Antibody Recognition of a Helix-and-Loop Surface on the Chaperone MftB

The surface that the binder covers combines a helix-borne patch rich in lysine with neighbouring loops that offer small apolar side chains, exposed backbone and a few polar groups. It belongs to MftB, a bacterial chaperone of mycofactocin biosynthesis, and the binder is an antibody Fv with one heavy-chain and one light-chain variable domain. Whether a substitution strengthens, weakens or preserves binding is judged by computation, and the structures are likewise modelled, not measured. Residues are numbered sequentially along each chain shown.

Target, MftB: MNDFTEFSSFRLAEGIQVRREKFGLLFYNYRGPRIYFVPSKKLIDDDFFDGKQTIGQLIDSIQSEHALPRKKIEHSLKTIFQTLEDKGLING

Starting design, heavy-chain and light-chain: VH: EVQLVESGGGLVQPGGSLRLSCAASGYTPSYYNDNWVRQAPGKGLEWVGDIRHHTDKTNYNQNFKDRFTISRDKSKNTAYLQMNSLRAEDTAVYYCARGGYDDPRDELKFYWGQGTLVTVSS VL: DIQMTQSPSSLSASVGDRVTITCRASESVDNGIEDQLNWFQQKPGKAPKLLIYSADSLQSGVPSRFSGSGSGTDFTLTISSLQPEDFATYYCHQYLSGDMAFGQGTKVEIK

Predicted complex (target, then binder):
Amino acid sequence: MNDFTEFSSFRLAEGIQVRREKFGLLFYNYRGPRIYFVPSKKLIDDDFFDGKQTIGQLIDSIQSEHALPRKKIEHSLKTIFQTLEDKGLING
Amino acid sequence: EVQLVESGGGLVQPGGSLRLSCAASGYTPSYYNDNWVRQAPGKGLEWVGDIRHHTDKTNYNQNFKDRFTISRDKSKNTAYLQMNSLRAEDTAVYYCARGGYDDPRDELKFYWGQGTLVTVSS
Amino acid sequence: DIQMTQSPSSLSASVGDRVTITCRASESVDNGIEDQLNWFQQKPGKAPKLLIYSADSLQSGVPSRFSGSGSGTDFTLTISSLQPEDFATYYCHQYLSGDMAFGQGTKVEIK
């Protein structure tokens, strides 16, 4: 189940785009209809999926802005990313 | 355990200024914020504002309309509340409080000082 | 700004009673991971003491008769069997980054 580490990073799958919305992230085909919405509020920027930032760095960024325990952030993010990978929206 | 000690309270005339200090000692979490919270006599708790340790970002209760400024000195582990243009309604006990998670236990901790009294009176 | 409204403002109760205090936020206090809602107890002349964090998590050393519940905008503090040391003022507190606020408080008195 737990394929991801704090050193993992992600890229959008081919043909997939992401846009930040008020209540989360919208993943969609470049010219197609809406595909999938992640209700993450402002926790994850849409540019996270360029492969340059690790999960660990994202967790640090969230903790610098919010009073949240690290393990809870890690669990929530890994669940989101596993779902996105299972749906073919991102690649690790 | 974090220990917080406020100082700098006292009697000041309306229109005056006062700087409060909050000196911290003991354990310091990796991520925390220092809060100023006041309580007028017989009244409830009112959040004044905070400063985040990692970013030095400050946030304020809008009721204070730029009269109060929060800062800190990292070398002294001390947060400050600068209060200007003081009014009678600013009379209160001012607390500092440090909030952050204790990473080994994933438990939110909120440490409070004893409070310092500010009296604004002619 | 998120406003926090507590109910009731005060109550009188006997030792052994079940006491319920409610807190309503003008907007959701959920940040995408948890509800950021605390309950504090304050006795006269003392600094507040954290009882409950993250809406329903009991702080270490706080008696199990205290519990928190609720989500989003509506939250409840329950004292299952009121004890003499529980007569105090209770505050809900939302601690979303940049928008912290306390409720107006609920004074619990012995009947």

In the starting model, heavy-chain Y101 lies against the target's A67, L68 and P69, while heavy-chain Y31, R52 and H54 cover Q63, S64 and E65. Light-chain I33 sits among the target's L43, L68, K72, I73 and S76. Beside it, light-chain E34 pairs with K72, and light-chain Q36 and S97 bond to the target's backbone at A67 and E65. Each mutant below is compared with the current lead, at first this starting design.

The first substitution is light-chain E34D, in CDR-L1. For this mutant, binding to the target probably improves, and it becomes the current lead. The glutamate touches the target's L68 and forms a salt bridge with K72; the aspartate keeps the salt bridge and rests against K72 instead. The retained negative charge plausibly suits the lysine, but these contacts do not clearly explain the gain.

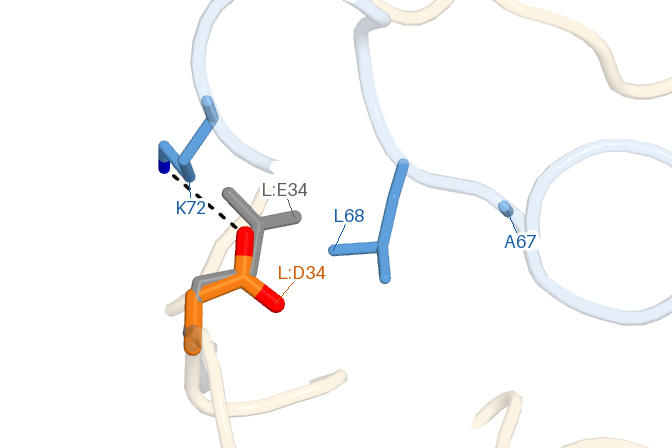
Close-up of light-chain E34D, with the old side chain in gray, the new one in orange and the target's A67, L68 and K72 in blue. In every panel, a dashed line is a polar contact in that particular model; some don't hold up in repeat predictions, and the text doesn't count them.

Heavy-chain Y31F, in CDR-H1, removes only a hydroxyl. Y31F against the current lead, in predicted binding: a tie, so the lead stands. Tyrosine and phenylalanine both lie against the target's Q63 and S64, which suggests that the hydroxyl adds little here.

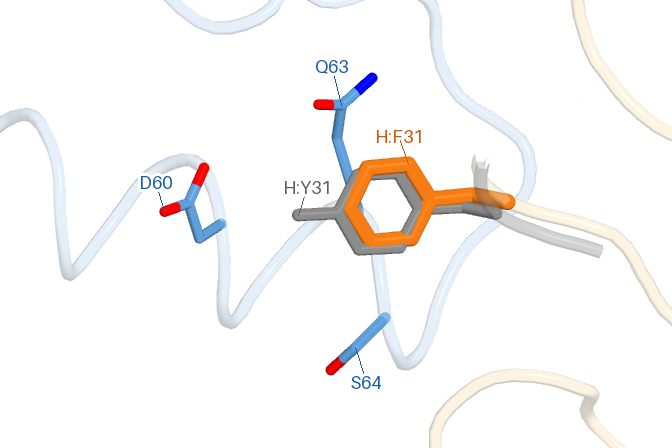
Close-up of heavy-chain Y31F with the target's D60, Q63 and S64.

Light-chain L96F places an aromatic ring in CDR-L3. The mutant's engagement with the target likely fades, and the lead is kept. Neither side chain makes a steady contact with the target, though light-chain N31 loses its contact with L68. The bulkier ring may disturb its surroundings, but the contacts offer no direct explanation.

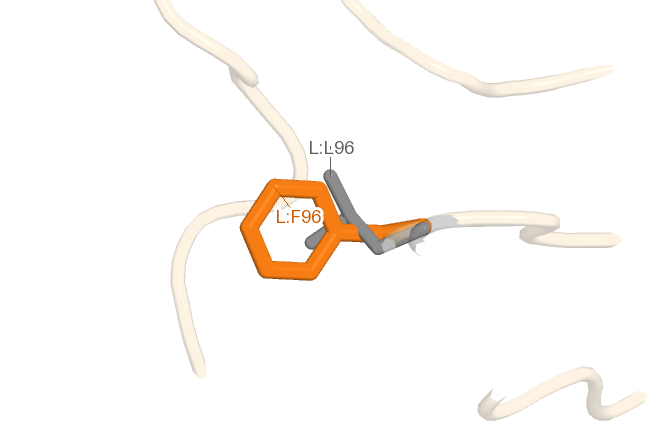
Close-up of light-chain L96F, where no target residue is close enough to be drawn.

Two heavy-chain substitutions come together next: H54Q in CDR-H2 and D106M in CDR-H3. For the double mutant, binding to the target probably improves, and it becomes the current lead. H54 only grazes the target's S64, whereas Q54 settles against it. M106 keeps the contacts of D106 with P69 and K71; its apolar side chain may suit the proline better. Elsewhere, light-chain E27 gains a salt bridge with K22, light-chain S28 a backbone hydrogen bond to K41, and heavy-chain D103 a contact with P69, while light-chain N31 again leaves L68. The two substitutions' shares cannot be separated.

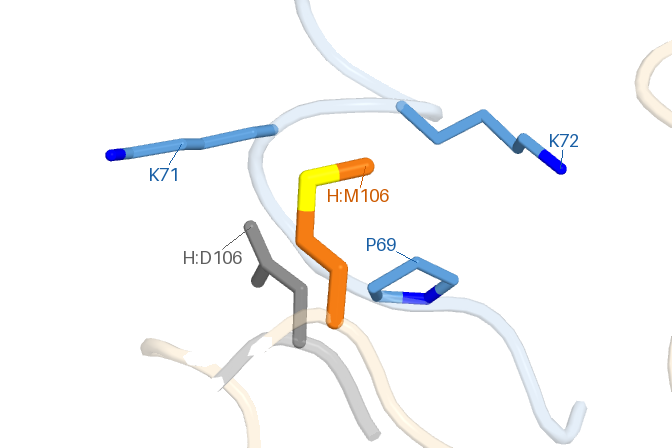
Close-up of heavy-chain D106M with the target's P69, K71 and K72.

The next mutant joins heavy-chain Y31H in CDR-H1 to light-chain D30Y in CDR-L1. Y31H with D30Y against the current lead, in predicted binding: advantage to the mutant, which is carried forward. H31 keeps the contact with the target's Q63 but gives up S64. D30 has only a marginal contact with K41, while Y30 lies against P39, a plausible match between an aromatic ring and a proline. Light-chain E27 also gains a salt bridge with K41, and heavy-chain D103 loses a contact with R70. Neither substitution can be credited alone.

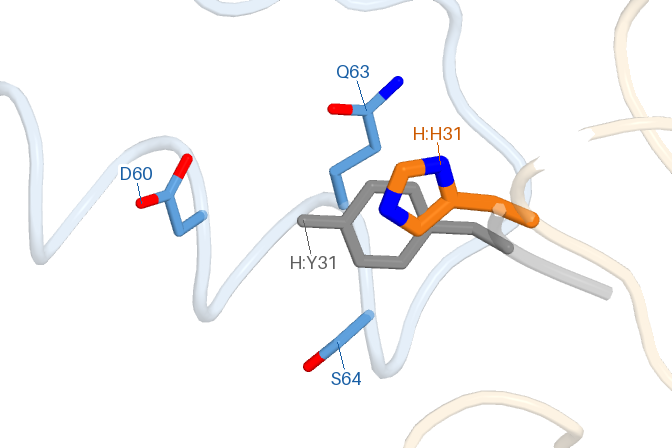
Close-up of heavy-chain Y31H with the target's D60, Q63 and S64.

Heavy-chain R52A, in CDR-H2, is paired with light-chain S97N, in CDR-L3. The double mutant's engagement with the target likely fades severely, and the lead stands. R52 hydrogen-bonds to the backbone of the target's E65 and lies along E65 and H66; A52 reaches only S64. S97 also bonds to the E65 backbone through its side chain, whereas N97 relies on its own backbone to bond with E65 and H66, and touches K42. New heavy-chain contacts from N33, T55 and K57 accompany losses at heavy-chain Q54 and D103 and light-chain D34. Losing the long, polar arginine is a plausible cause, though the pairing leaves this open.

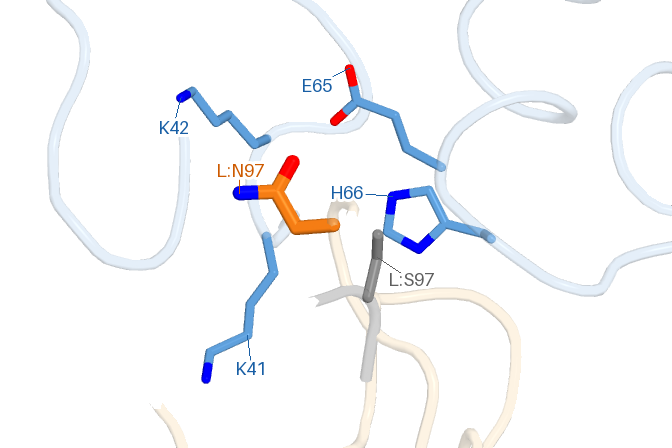
Close-up of light-chain S97N with the target's K41, K42, E65 and H66.

Heavy-chain Y101Q, in CDR-H3, and light-chain L96Y, in CDR-L3, are made together. For this mutant, binding to the target probably deteriorates severely, and it is set aside. In the lead, Y101 covers the target's A67, L68 and P69, and L96 now touches K41. The mutant's placement is too uncertain for its contacts to be read. Glutamine lacks the aromatic surface that tyrosine offers this apolar stretch, a possible reason, but L96Y may contribute too.

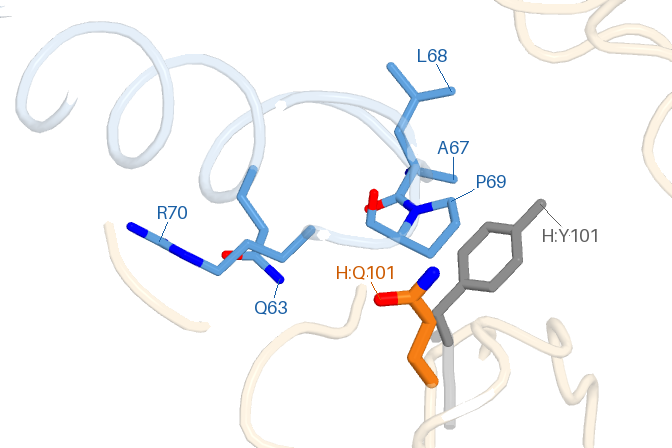
Close-up of heavy-chain Y101Q, the mutant laid onto the earlier design's pose, with the target's Q63, A67, L68, P69 and R70.

Two conservative light-chain substitutions follow: Y30F in CDR-L1 and S97T in CDR-L3. Y30F with S97T against the current lead, in predicted binding: a tie, and the lead stays. F30 remains against the target's P39. T97 keeps the side-chain hydrogen bond to the E65 backbone and adds one to H66. The pair conserves an aromatic ring at one position and a hydroxyl at the other, which plausibly accounts for the result.

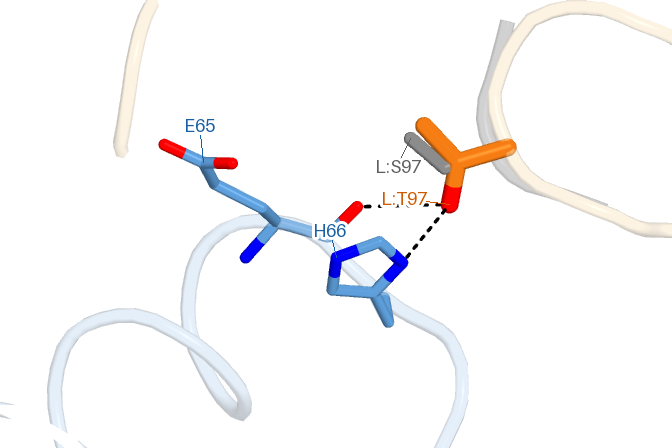
Close-up of light-chain S97T with the target's E65 and H66.

Light-chain N31Y, in CDR-L1, is made alone. The mutant's engagement with the target likely fades severely, and the lead is retained. N31 meets the target's K41 through a hydrogen bond between the two backbones. With tyrosine the pose is not predicted reliably, so no replacement contact can be named. The much larger side chain may simply not fit here.

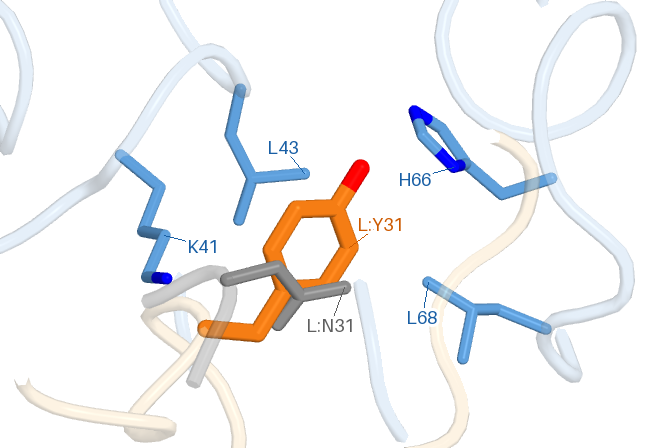
Close-up of light-chain N31Y with the target's K41, L43, H66 and L68.

Light-chain D34E restores the original glutamate in CDR-L1. For this mutant, binding to the target probably persists unchanged, and the lead remains. Both acids form the salt bridge with the target's K72; the aspartate also rests against K72, the glutamate against L68. The shared negative charge appears to matter more than its reach, so the earlier advantage of aspartate does not recur in this context.

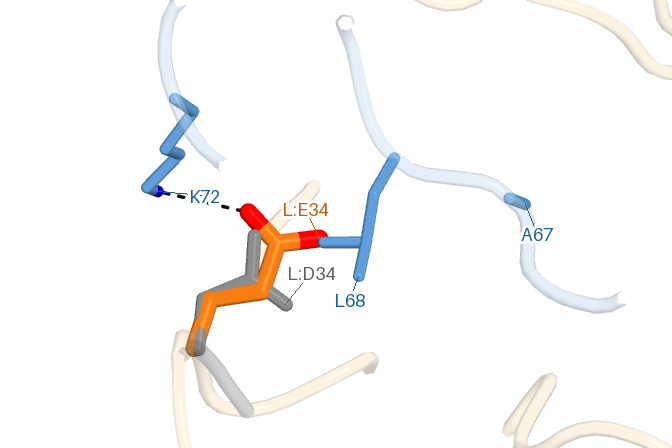
Close-up of light-chain D34E with the target's A67, L68 and K72.

Light-chain S28R and G32M both alter CDR-L1. S28R with G32M against the current lead, in predicted binding: a large advantage to the lead, which stands. R28 keeps the backbone hydrogen bond to the target's K41. M32 replaces glycine's slight contacts with many, reaching S40, L43, I44, L77 and I80 and bonding through its backbone to P39 and S76. Yet light-chain N31 loses its backbone bond with K41, I33 leaves S76, and heavy-chain R52 leaves H66. New contacts evidently do not guarantee better predicted binding; the arginine's added positive charge near target lysines is one possible cost.

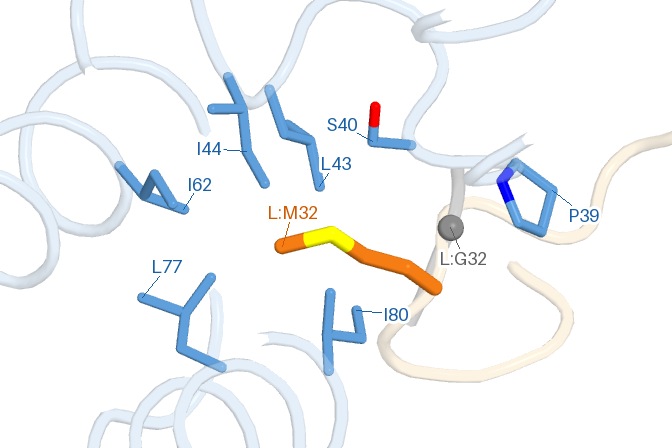
Close-up of light-chain G32M with the target's P39, S40, L43, I44, I62, L77 and I80.

Heavy-chain R52K and T55S both fall in CDR-H2. The double mutant's engagement with the target likely remains steady, and the lead is unchanged. K52 keeps the side-chain hydrogen bond to the E65 backbone but gives up H66, while S55 gains a hydrogen bond to E65 where T55 has only a glancing contact with S64. A long, positively charged side chain seems sufficient at position 52.

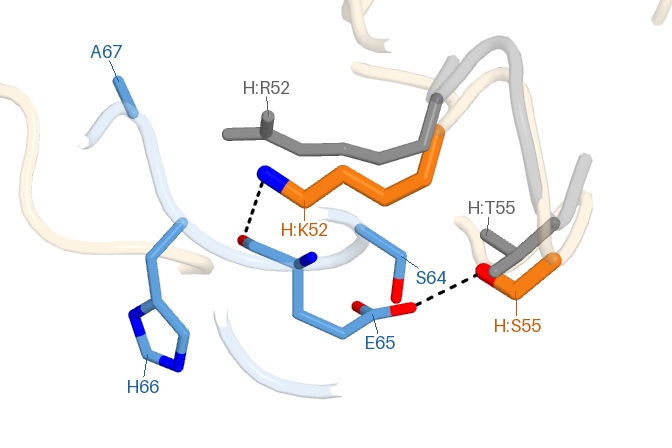
Close-up of heavy-chain R52K and T55S with the target's S64, E65, H66 and A67.

Heavy-chain K57N is also in CDR-H2. For this mutant, binding to the target probably persists unchanged, and the lead stays. K57 lies at the margin of the target's E65; N57 hydrogen-bonds to it and rests against it, as does neighbouring heavy-chain T55. Losing the lysine's positive charge beside an acid may offset these gains.

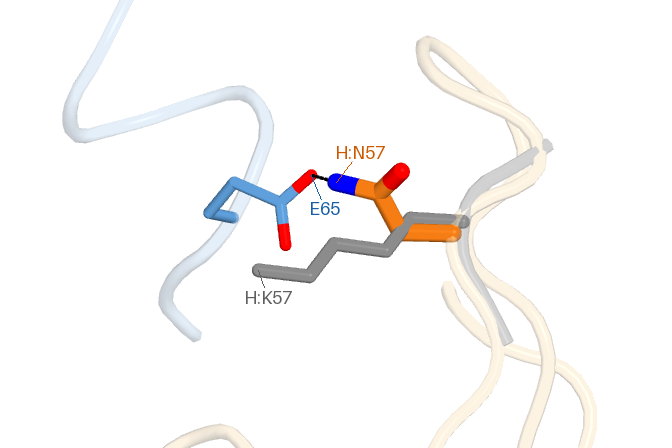
Close-up of heavy-chain K57N with the target's E65.

Heavy-chain M106D, in CDR-H3, returns the original aspartate alongside light-chain Y95L, in CDR-L3. M106D with Y95L against the current lead, in predicted binding: a large advantage to the lead, which is kept. D106 still touches the target's P69 and K71, and L95 still touches A67. Heavy-chain R52 loses H66, and D103 its hydrogen bond to the R70 backbone. These modest changes do not fully explain so large a drop, nor show which substitution causes it.

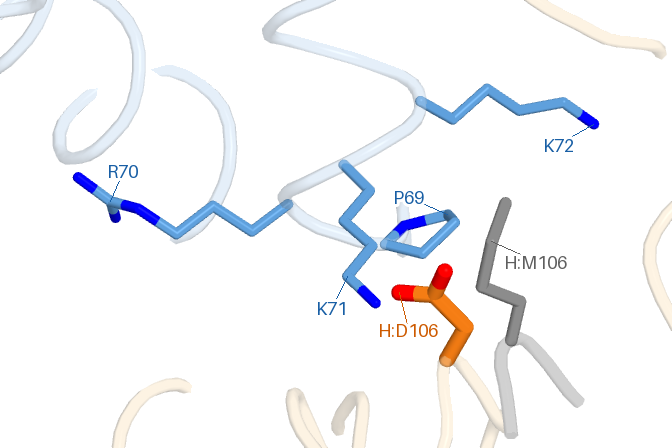
Close-up of heavy-chain M106D with the target's P69, R70, K71 and K72.

Heavy-chain Y101N, in CDR-H3, accompanies light-chain Y30H, in CDR-L1. The double mutant's engagement with the target likely fades severely, and the lead stands. N101 hydrogen-bonds to the backbone of the target's L68 but gives up the broad contact of Y101 with A67, L68 and P69. H30 abandons P39 for a faint contact with K41. Heavy-chain D103 also loses its bonds to Q63 and R70, and R52 leaves H66. The lost aromatic surface is a plausible cause, with the two positions unresolved.

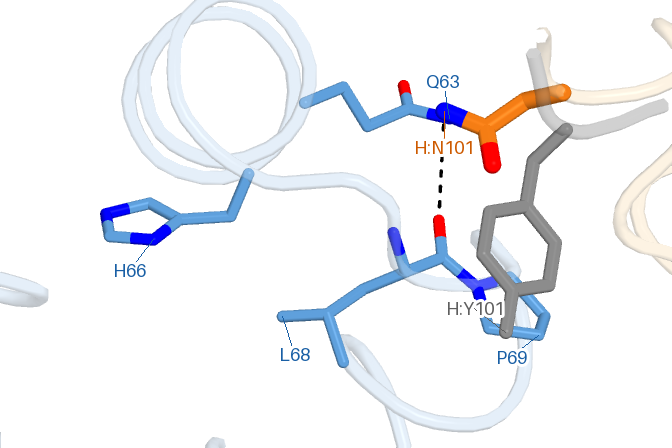
Close-up of heavy-chain Y101N, the old binder laid onto the new pose, with the target's Q63, H66, L68 and P69.

The overall best design is therefore the mutant that added heavy-chain Y31H and light-chain D30Y, which also carries heavy-chain H54Q and D106M and light-chain E34D. Its binding is predicted to be far better than that of the starting design.

Final design, heavy-chain and light-chain: VH: EVQLVESGGGLVQPGGSLRLSCAASGYTPSHYNDNWVRQAPGKGLEWVGDIRHQTDKTNYNQNFKDRFTISRDKSKNTAYLQMNSLRAEDTAVYYCARGGYDDPRMELKFYWGQGTLVTVSS VL: DIQMTQSPSSLSASVGDRVTITCRASESVYNGIDDQLNWFQQKPGKAPKLLIYSADSLQSGVPSRFSGSGSGTDFTLTISSLQPEDFATYYCHQYLSGDMAFGQGTKVEIK

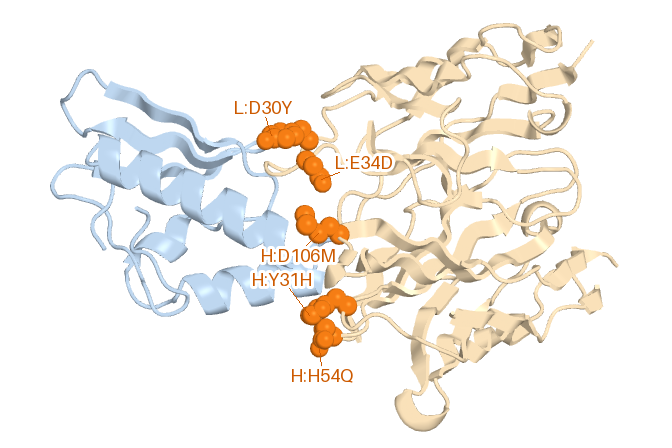
The whole final complex, with the target in pale blue, the binder in pale orange and the side chains that differ from the start as orange spheres.

What this target wants, as far as the predictions show, is an apolar and aromatic centre framed by well-placed polar groups. They favor tyrosine at heavy-chain 101, against A67, L68 and P69; both polar replacements accompany large predicted losses, though always with a second substitution. Heavy-chain 52 favors a long basic side chain that reaches the E65 backbone, either arginine or lysine, and alanine is best avoided. Light-chain 34 needs an acid for K72, of either length, and light-chain 97 a small hydroxyl side chain for the E65 backbone. Light-chain 30 favors tyrosine or phenylalanine against P39. Light-chain 31 should stay small, since tyrosine alone there is predicted to be very damaging, and leucine is the safer choice at light-chain 96. Methionine at heavy-chain 106 and tyrosine at light-chain 95 are favored more tentatively, because their evidence comes from paired substitutions. Heavy-chain 31 accepts tyrosine or phenylalanine equally, and histidine arrives with a predicted gain it may not have caused. Light-chain I33 and Q36 also contribute contacts in the final model, but remain untested. Finally, the predictions advise against crowding the first light-chain loop or adding positive charge near the target's lysines, and against equating more contacts with better binding.